Q: The target is a bacterial BrnT family toxin: MSAEFDPKKDAANIKKHGVSLAEGDGVLNDPLALTVEDVAAEGEQRFVTIGMNTFGSLMVVIHTPRGRGSRVISARKADPTEKRDYEKNV

The starting nanobody, numbered sequentially along its chain, is: QWQLVESGGGLVQAGGSLRLSCTASGFALSNFENGWYRQTAGNEREWVAFIARNSFKLKADSVKGRFTISRDNAKNTVYLQMNSLKPEDTAVYYCAAGYMGKSKASWGQGTPVTVSS

Predicted starting complex, target first:
Amino acid sequence: MSAEFDPKKDAANIKKHGVSLAEGDGVLNDPLALTVEDVAAEGEQRFVTIGMNTFGSLMVVIHTPRGRGSRVISARKADPTEKRDYEKNV
Amino acid sequence: QWQLVESGGGLVQAGGSLRLSCTASGFALSNFENGWYRQTAGNEREWVAFIARNSFKLKADSVKGRFTISRDNAKNTVYLQMNSLKPEDTAVYYCAAGYMGKSKASWGQGTPVTVSS
């Protein structure tokens, strides 16, 4: 809802990962999501979040702040190792 | 004074392995988010792997299945185990420690890694 994304990047993300960037909004709203900042990002802040989307899939989402919300840059399903780590810490 | 020192870089053939180390002094790594990054000439530093304060780990898609981040709190050291190395992994590797939500981080000097075909 509060997340935005670039339609060209969404098309590329669907082709590469099989997932729309629109699914990132659910992940960013997951109260159990874990977030780490990419401190090397130039220009604007960049974050990597792992959390559940609205369909119950665990996702890794790269995003940047935009006004009061976020812009989703990339989204993919978490791999089994990331899922195990997430489940141990929630 | 906070310091981070990377080591373990070098020359290696494709398919080979290296283990990078980053040792902190002046602060405890476990109190911060830790990460490995890499940079090729003319490009921004690229995230490779994170380890959170609670030991949760994330890795970039380009290195998953090949690289593993870990931390030894007793040695105040974070590691990057790099396996199945490819020429495109050639870069200067940096470790960083910082707080979530701040753009500022402590960085090491970098350790060069060259992967030959």

A: All structures and binding effects here are computed rather than measured, so they may be mistaken.

Q: Claim: the G98I variant is a better binder than the starting design. Agree or disagree?

A: Agree, it is predicted to bind far better. Gly98, in the binder's CDR3 loop, has no lasting contact with the target, whereas isoleucine rests against target Val39. Nearby, binder Met100 gains contact with target Val36 and Glu37. Covering this largely nonpolar patch probably explains the gain, and G98I is carried forward.

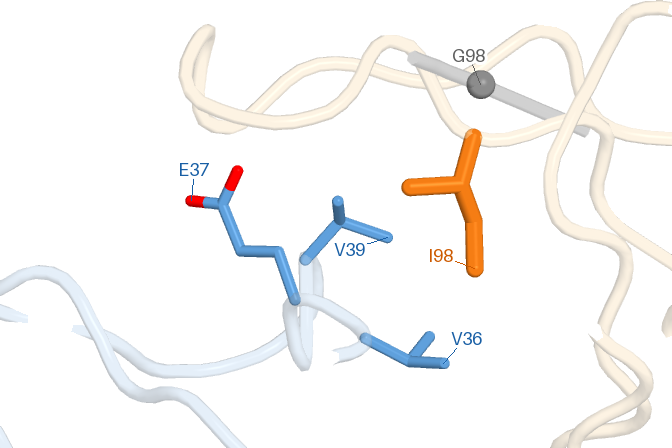
G98I is shown with the old residue in gray, the new one in orange, and target Val36, Glu37 and Val39 in blue. Throughout, dashed lines are the polar contacts of just the one model drawn; only those that persist from model to model count as bonds in the text.

Q: Do K59Y and G101N together give a gain in affinity?

A: No, predicted affinity falls sharply. In the best design so far, Lys59 in CDR2 forms a salt bridge with target Asp79 and a backbone hydrogen bond to target Arg76. The backbone of Gly101 in CDR3 bonds to target Glu37 and Gln45. The variant cannot be placed reliably on the target, so its contacts are unknown, and neither substitution can be blamed alone.

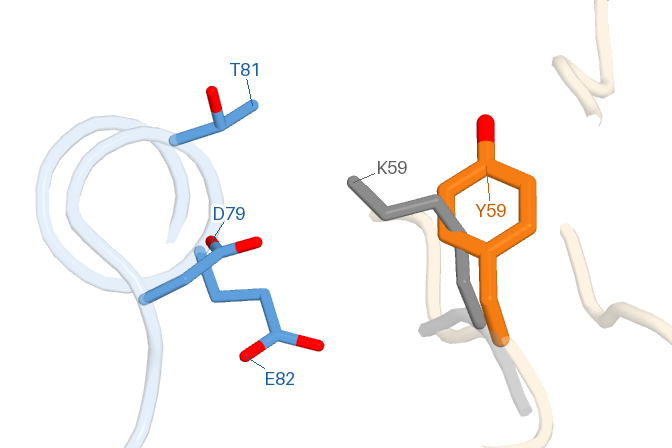
K59Y is shown near target Asp79, Thr81 and Glu82.

Q: What does I98R do to the strength of the complex?

A: It greatly weakens the modelled complex. Binder Ile98 lies against target Val39, and with arginine there no dependable binding arrangement emerges. A long, charged side chain is probably a poor partner for that small hydrocarbon surface.

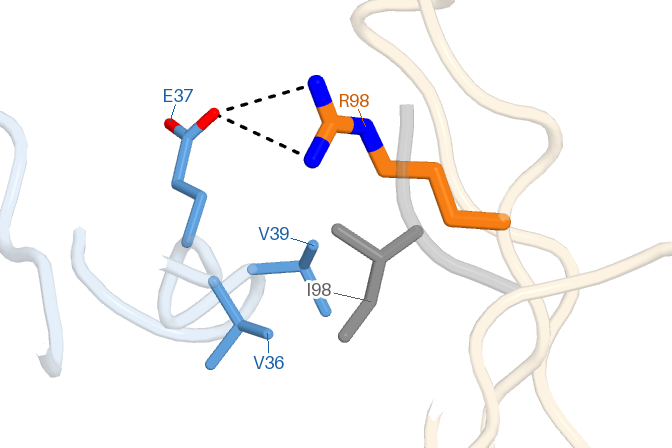
I98R is shown beside target Val36, Glu37 and Val39.

Q: Claim: the variant with N54G and S55T binds better than the best design so far. Agree or disagree?

A: Disagree; it is predicted to bind worse. In CDR2, Asn54 grazes target Leu34 and Asn89, and glycine gives that up. Binder Ser55 has no stable contact, while threonine just reaches target Asp85, Lys88 and Asn89. Glycine may loosen the loop, but this step does not separate the two substitutions.

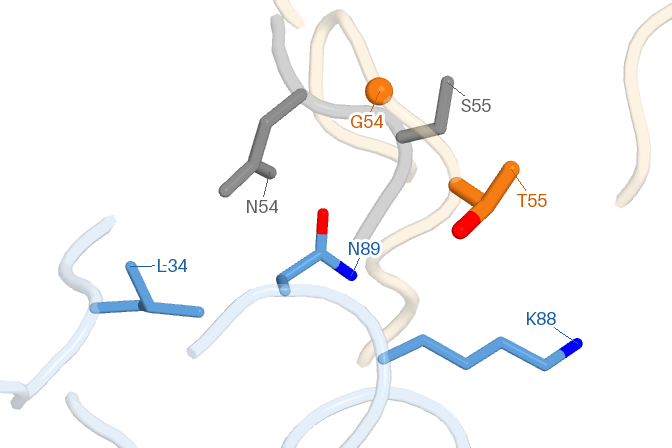
N54G and S55T are shown with target Leu34, Lys88 and Asn89.

Q: Is K102T with K104M a gain-of-affinity pair?

A: No, it greatly reduces computed affinity. Both sit in CDR3. The backbone of Lys102 hydrogen-bonds to target Glu37, whereas threonine holds no contact, and position 104 only brushes target Val39 with either side chain. Binder Gly101 also loses its backbone bonds to target Glu37 and Gln45. The loop seems to shift, though the lost bonds alone may not explain so large a drop.

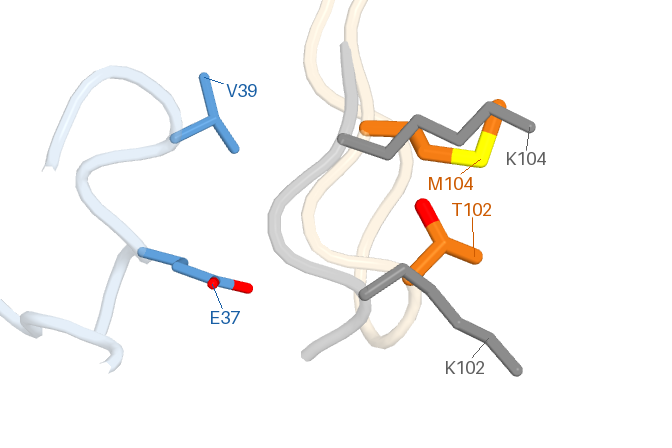
K102T and K104M are shown near target Glu37 and Val39.

Q: How does L58F affect the strength of the complex?

A: It is predicted to weaken it. Leu58 in CDR2 sits against target Val48, Ile50 and Val60, a hydrophobic patch on the strands. Phenylalanine keeps the first two, loses Val60, and spreads onto target Leu34, Thr35, Val36 and Thr49. Touching more residues need not mean fitting better, and the rigid ring may suit this patch less well than leucine.

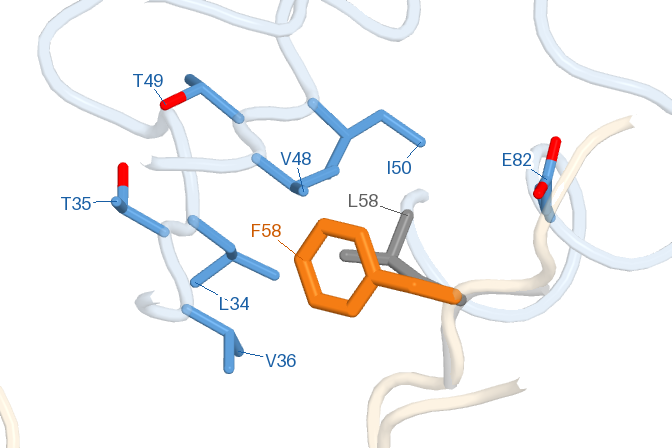
L58F is shown among target Leu34, Thr35, Val36, Val48, Thr49 and Ile50.

Q: Claim: F56Y improves on the best design so far. Agree or disagree?

A: Disagree; predicted binding is far worse. Phe56 in CDR2 nestles among target Leu34, Ile50, Asp85 and Tyr86, and the tyrosine variant has no trustworthy placement. The only addition is a hydroxyl, which may lack room or a hydrogen-bond partner in this partly nonpolar site.

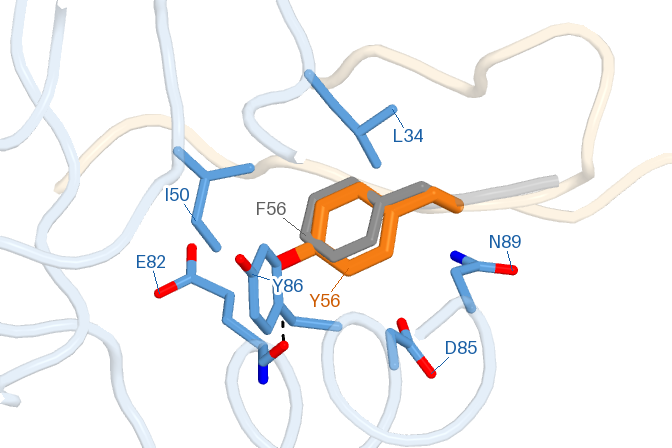
F56Y is shown with target Leu34, Ile50, Asp85 and Tyr86.

Q: Is S103Y a gain-of-affinity substitution?

A: No, affinity is expected to drop steeply. Ser103 in CDR3 hydrogen-bonds to target Glu37 through both its backbone and its side chain. With tyrosine, the binder's position becomes uncertain. Both residues carry a hydroxyl, but tyrosine holds it at the far end of a ring that is probably too bulky here.

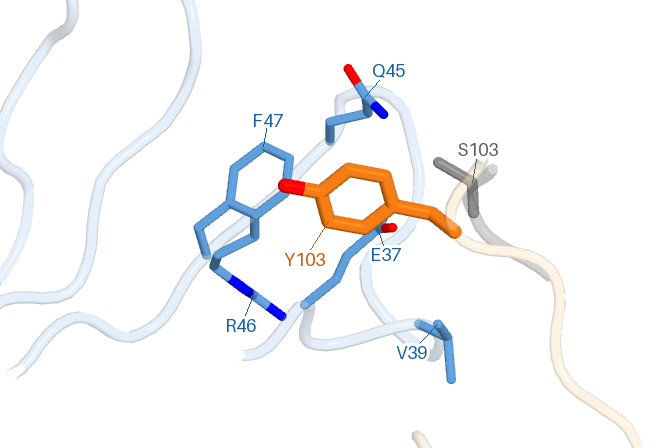
S103Y, laid onto the earlier design's pose, is shown with target Glu37, Val39, Gln45, Arg46 and Phe47.

Q: What do K59Y and S103G together do to the strength of the complex?

A: They weaken it in the prediction. Binder Tyr59 only skims target Arg76 and Glu82, without lysine's backbone bond to Arg76 or its salt bridge to target Asp79, although binder Lys64 now pairs with Asp79. Binder Gly103 keeps the backbone bond to target Glu37 but lacks serine's side-chain bond. Losses at either position could account for the result.

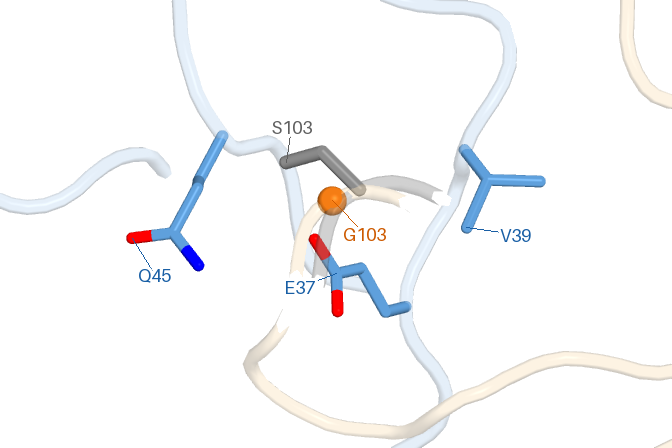
S103G is shown near target Glu37, Val39 and Gln45.

Q: Claim: the I98L variant is a better binder than the best design so far. Agree or disagree?

A: Disagree; it is predicted to bind far worse. Leucine still meets target Val39, but binder Met100 loses its contacts with target Thr35, Val36 and Glu37. This suggests that hydrophobicity is not enough at position 98. Isoleucine branches closer to the backbone, which may hold CDR3 in a shape that seats Met100.

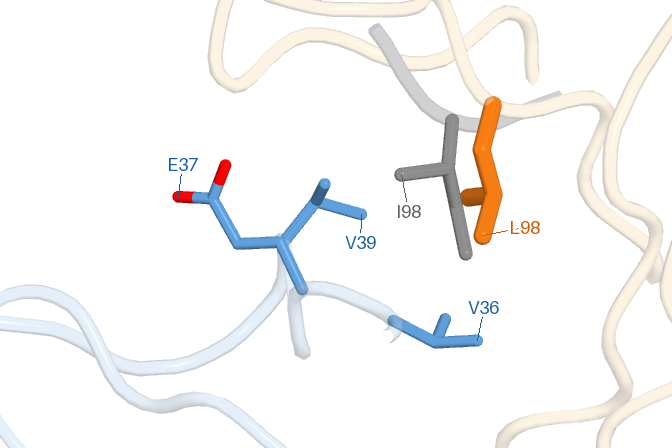
I98L is shown beside target Val36, Glu37 and Val39.

Q: Does N54I raise affinity?

A: No, it lowers predicted affinity. Isoleucine turns this CDR2 position's light touch on target Leu34 and Asn89 into firmer packing. Meanwhile, binder Phe56 loses target Tyr86 and picks up target Val36. The local improvement may come at the cost of displacing a neighbor.

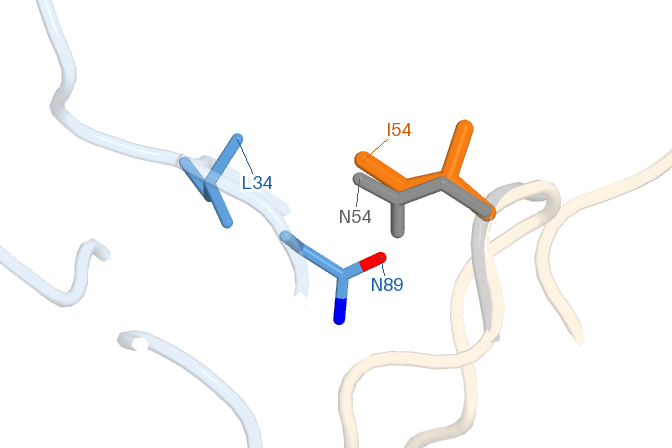
N54I is shown with target Leu34 and Asn89.

Q: What do F50A and S55D do to the strength of the complex?

A: Nothing notable is predicted. In CDR2, Phe50 lies against target Val36, Asp38 and Val48, and alanine keeps only Val36. Binder Asp55 makes a marginal contact with target Asp85 that serine lacks. Elsewhere, binder Tyr37 and Lys102 lose hydrogen bonds, while binder Glu33 gains one and binder Trp47 and Leu58 add packing. These changes may cancel out, and the best design so far still carries only G98I.

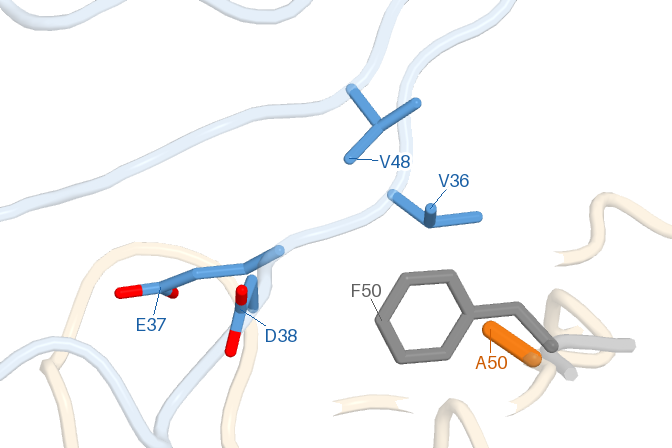
F50A is shown near target Val36, Glu37, Asp38 and Val48.

Q: Claim: adding A52L makes a better binder. Agree or disagree?

A: Agree, predicted binding improves. Ala52 in CDR2 makes no persistent contact, whereas leucine reaches target Val36. Framework Trp47 of the binder also gains contact with target Asp38. The longer nonpolar side chain probably fills spare room over the target's strand, and A52L joins G98I in the best design so far.

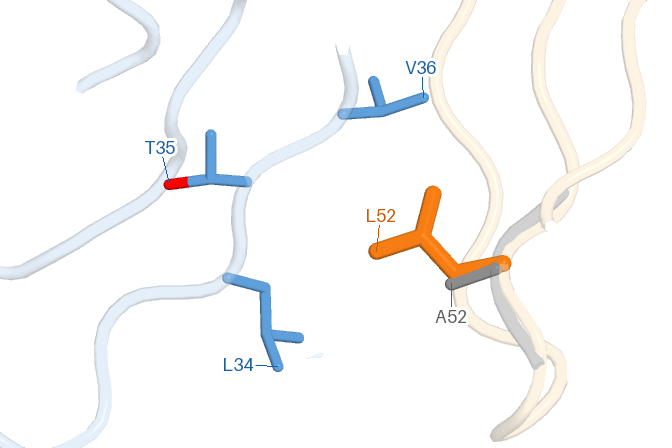
A52L is shown beside target Leu34, Thr35 and Val36.

Q: Is F56D a gain-of-affinity substitution?

A: No, computed affinity is much lower. Binder Phe56 contacts target Leu34, Ile50, Glu82, Asp85 and Tyr86, and the aspartate variant finds no convincing way to sit on the target. The likely reason is that it removes nonpolar cover while bringing a negative charge near two acidic residues.

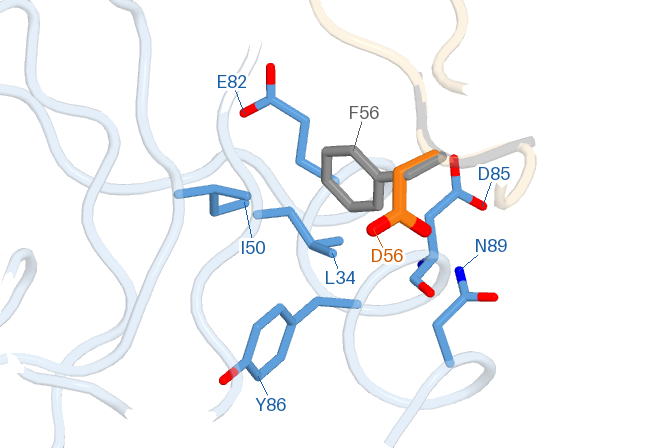
F56D, laid onto the earlier design's pose, is shown with target Leu34, Ile50, Glu82, Asp85 and Tyr86.

Q: What happens to the strength of the complex with F56V and K57R?

A: The modelled complex gets stronger. In CDR2, Val56 retains only target Leu34 and Asp85 from the ring's contacts. Binder Lys57 just grazes target Glu82 and Asp85, whereas arginine forms a salt bridge and a backbone hydrogen bond with Asp85. Binder Leu52 also reaches target Leu34, although binder Gly101 loses its backbone bonds. The new charge pair may outweigh the lost contacts, but neither substitution can take the credit alone. Both are carried forward.

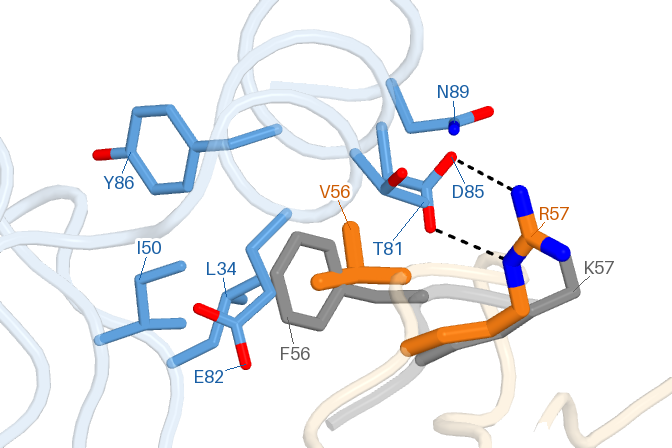
F56V and K57R are shown with target Leu34, Ile50, Glu82, Asp85 and Tyr86.

Q: Claim: the K59F variant binds better than the best design so far. Agree or disagree?

A: Disagree; predicted binding is about equal. Binder Phe59 keeps lysine's backbone bonds to target Arg76 and Glu82, and trades the salt bridge with target Asp79 for packing against target Thr81 and Glu82. The exchange appears roughly even, so this step leaves Lys59 in place.

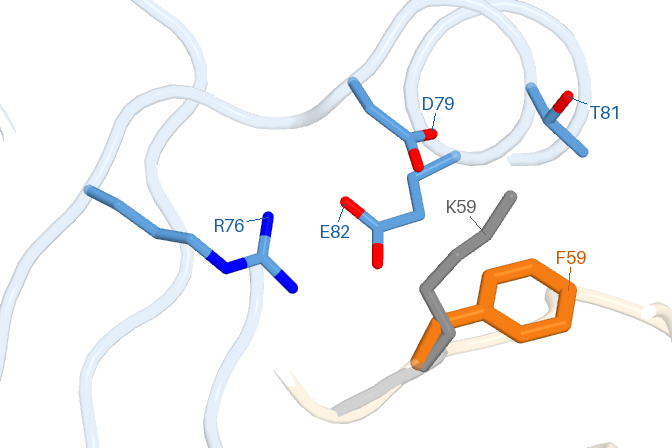
K59F is shown near target Arg76, Asp79, Thr81 and Glu82.

Q: Which design is best overall?

A: The one with G98I, A52L, F56V and K57R. It is predicted to bind far better than the start, with a confidently modelled interface.

Its sequence is: QWQLVESGGGLVQAGGSLRLSCTASGFALSNFENGWYRQTAGNEREWVAFILRNSVRLKADSVKGRFTISRDNAKNTVYLQMNSLKPEDTAVYYCAAIYMGKSKASWGQGTPVTVSS

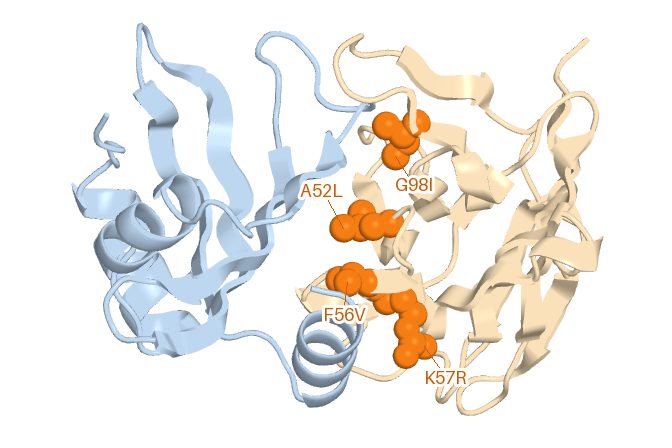
The whole final complex is shown with the target in pale blue, the binder in pale orange, and the side chains that differ from the start as orange spheres.

Q: What does this target want from a binder?

A: The predictions favor well-fitted nonpolar side chains over two areas. Target Val39 is surrounded by binder Tyr37, Ile98, Ala105 and Trp107, and isoleucine at 98 does far better than glycine, leucine or arginine. On the strands, target Leu34, Val36, Val48 and Ile50 are covered by binder Trp47, Phe50, Leu52, Val56, Leu58 and Met100. Leucine is favored at 52 and 58, while the ring at 50 appears dispensable, at least alongside S55D.

Around these areas, they favor polar partners. The binder's small Ser103 bonds to target Glu37 and Gln45, its Arg57, introduced together with Val56, pairs with target Asp85, and its Asp61 pairs with target Lys16 and Arg76. Binder position 59 accepts lysine or phenylalanine, both of which keep its backbone bonds.

The predictions argue against tyrosine or aspartate at binder position 56, bulky rings at 58 or 103, and isoleucine at 54. They also disfavor N54G with S55T, K102T with K104M, and both pairs containing K59Y, without singling out either member. An added contact is best judged together with what its neighbors gain or lose.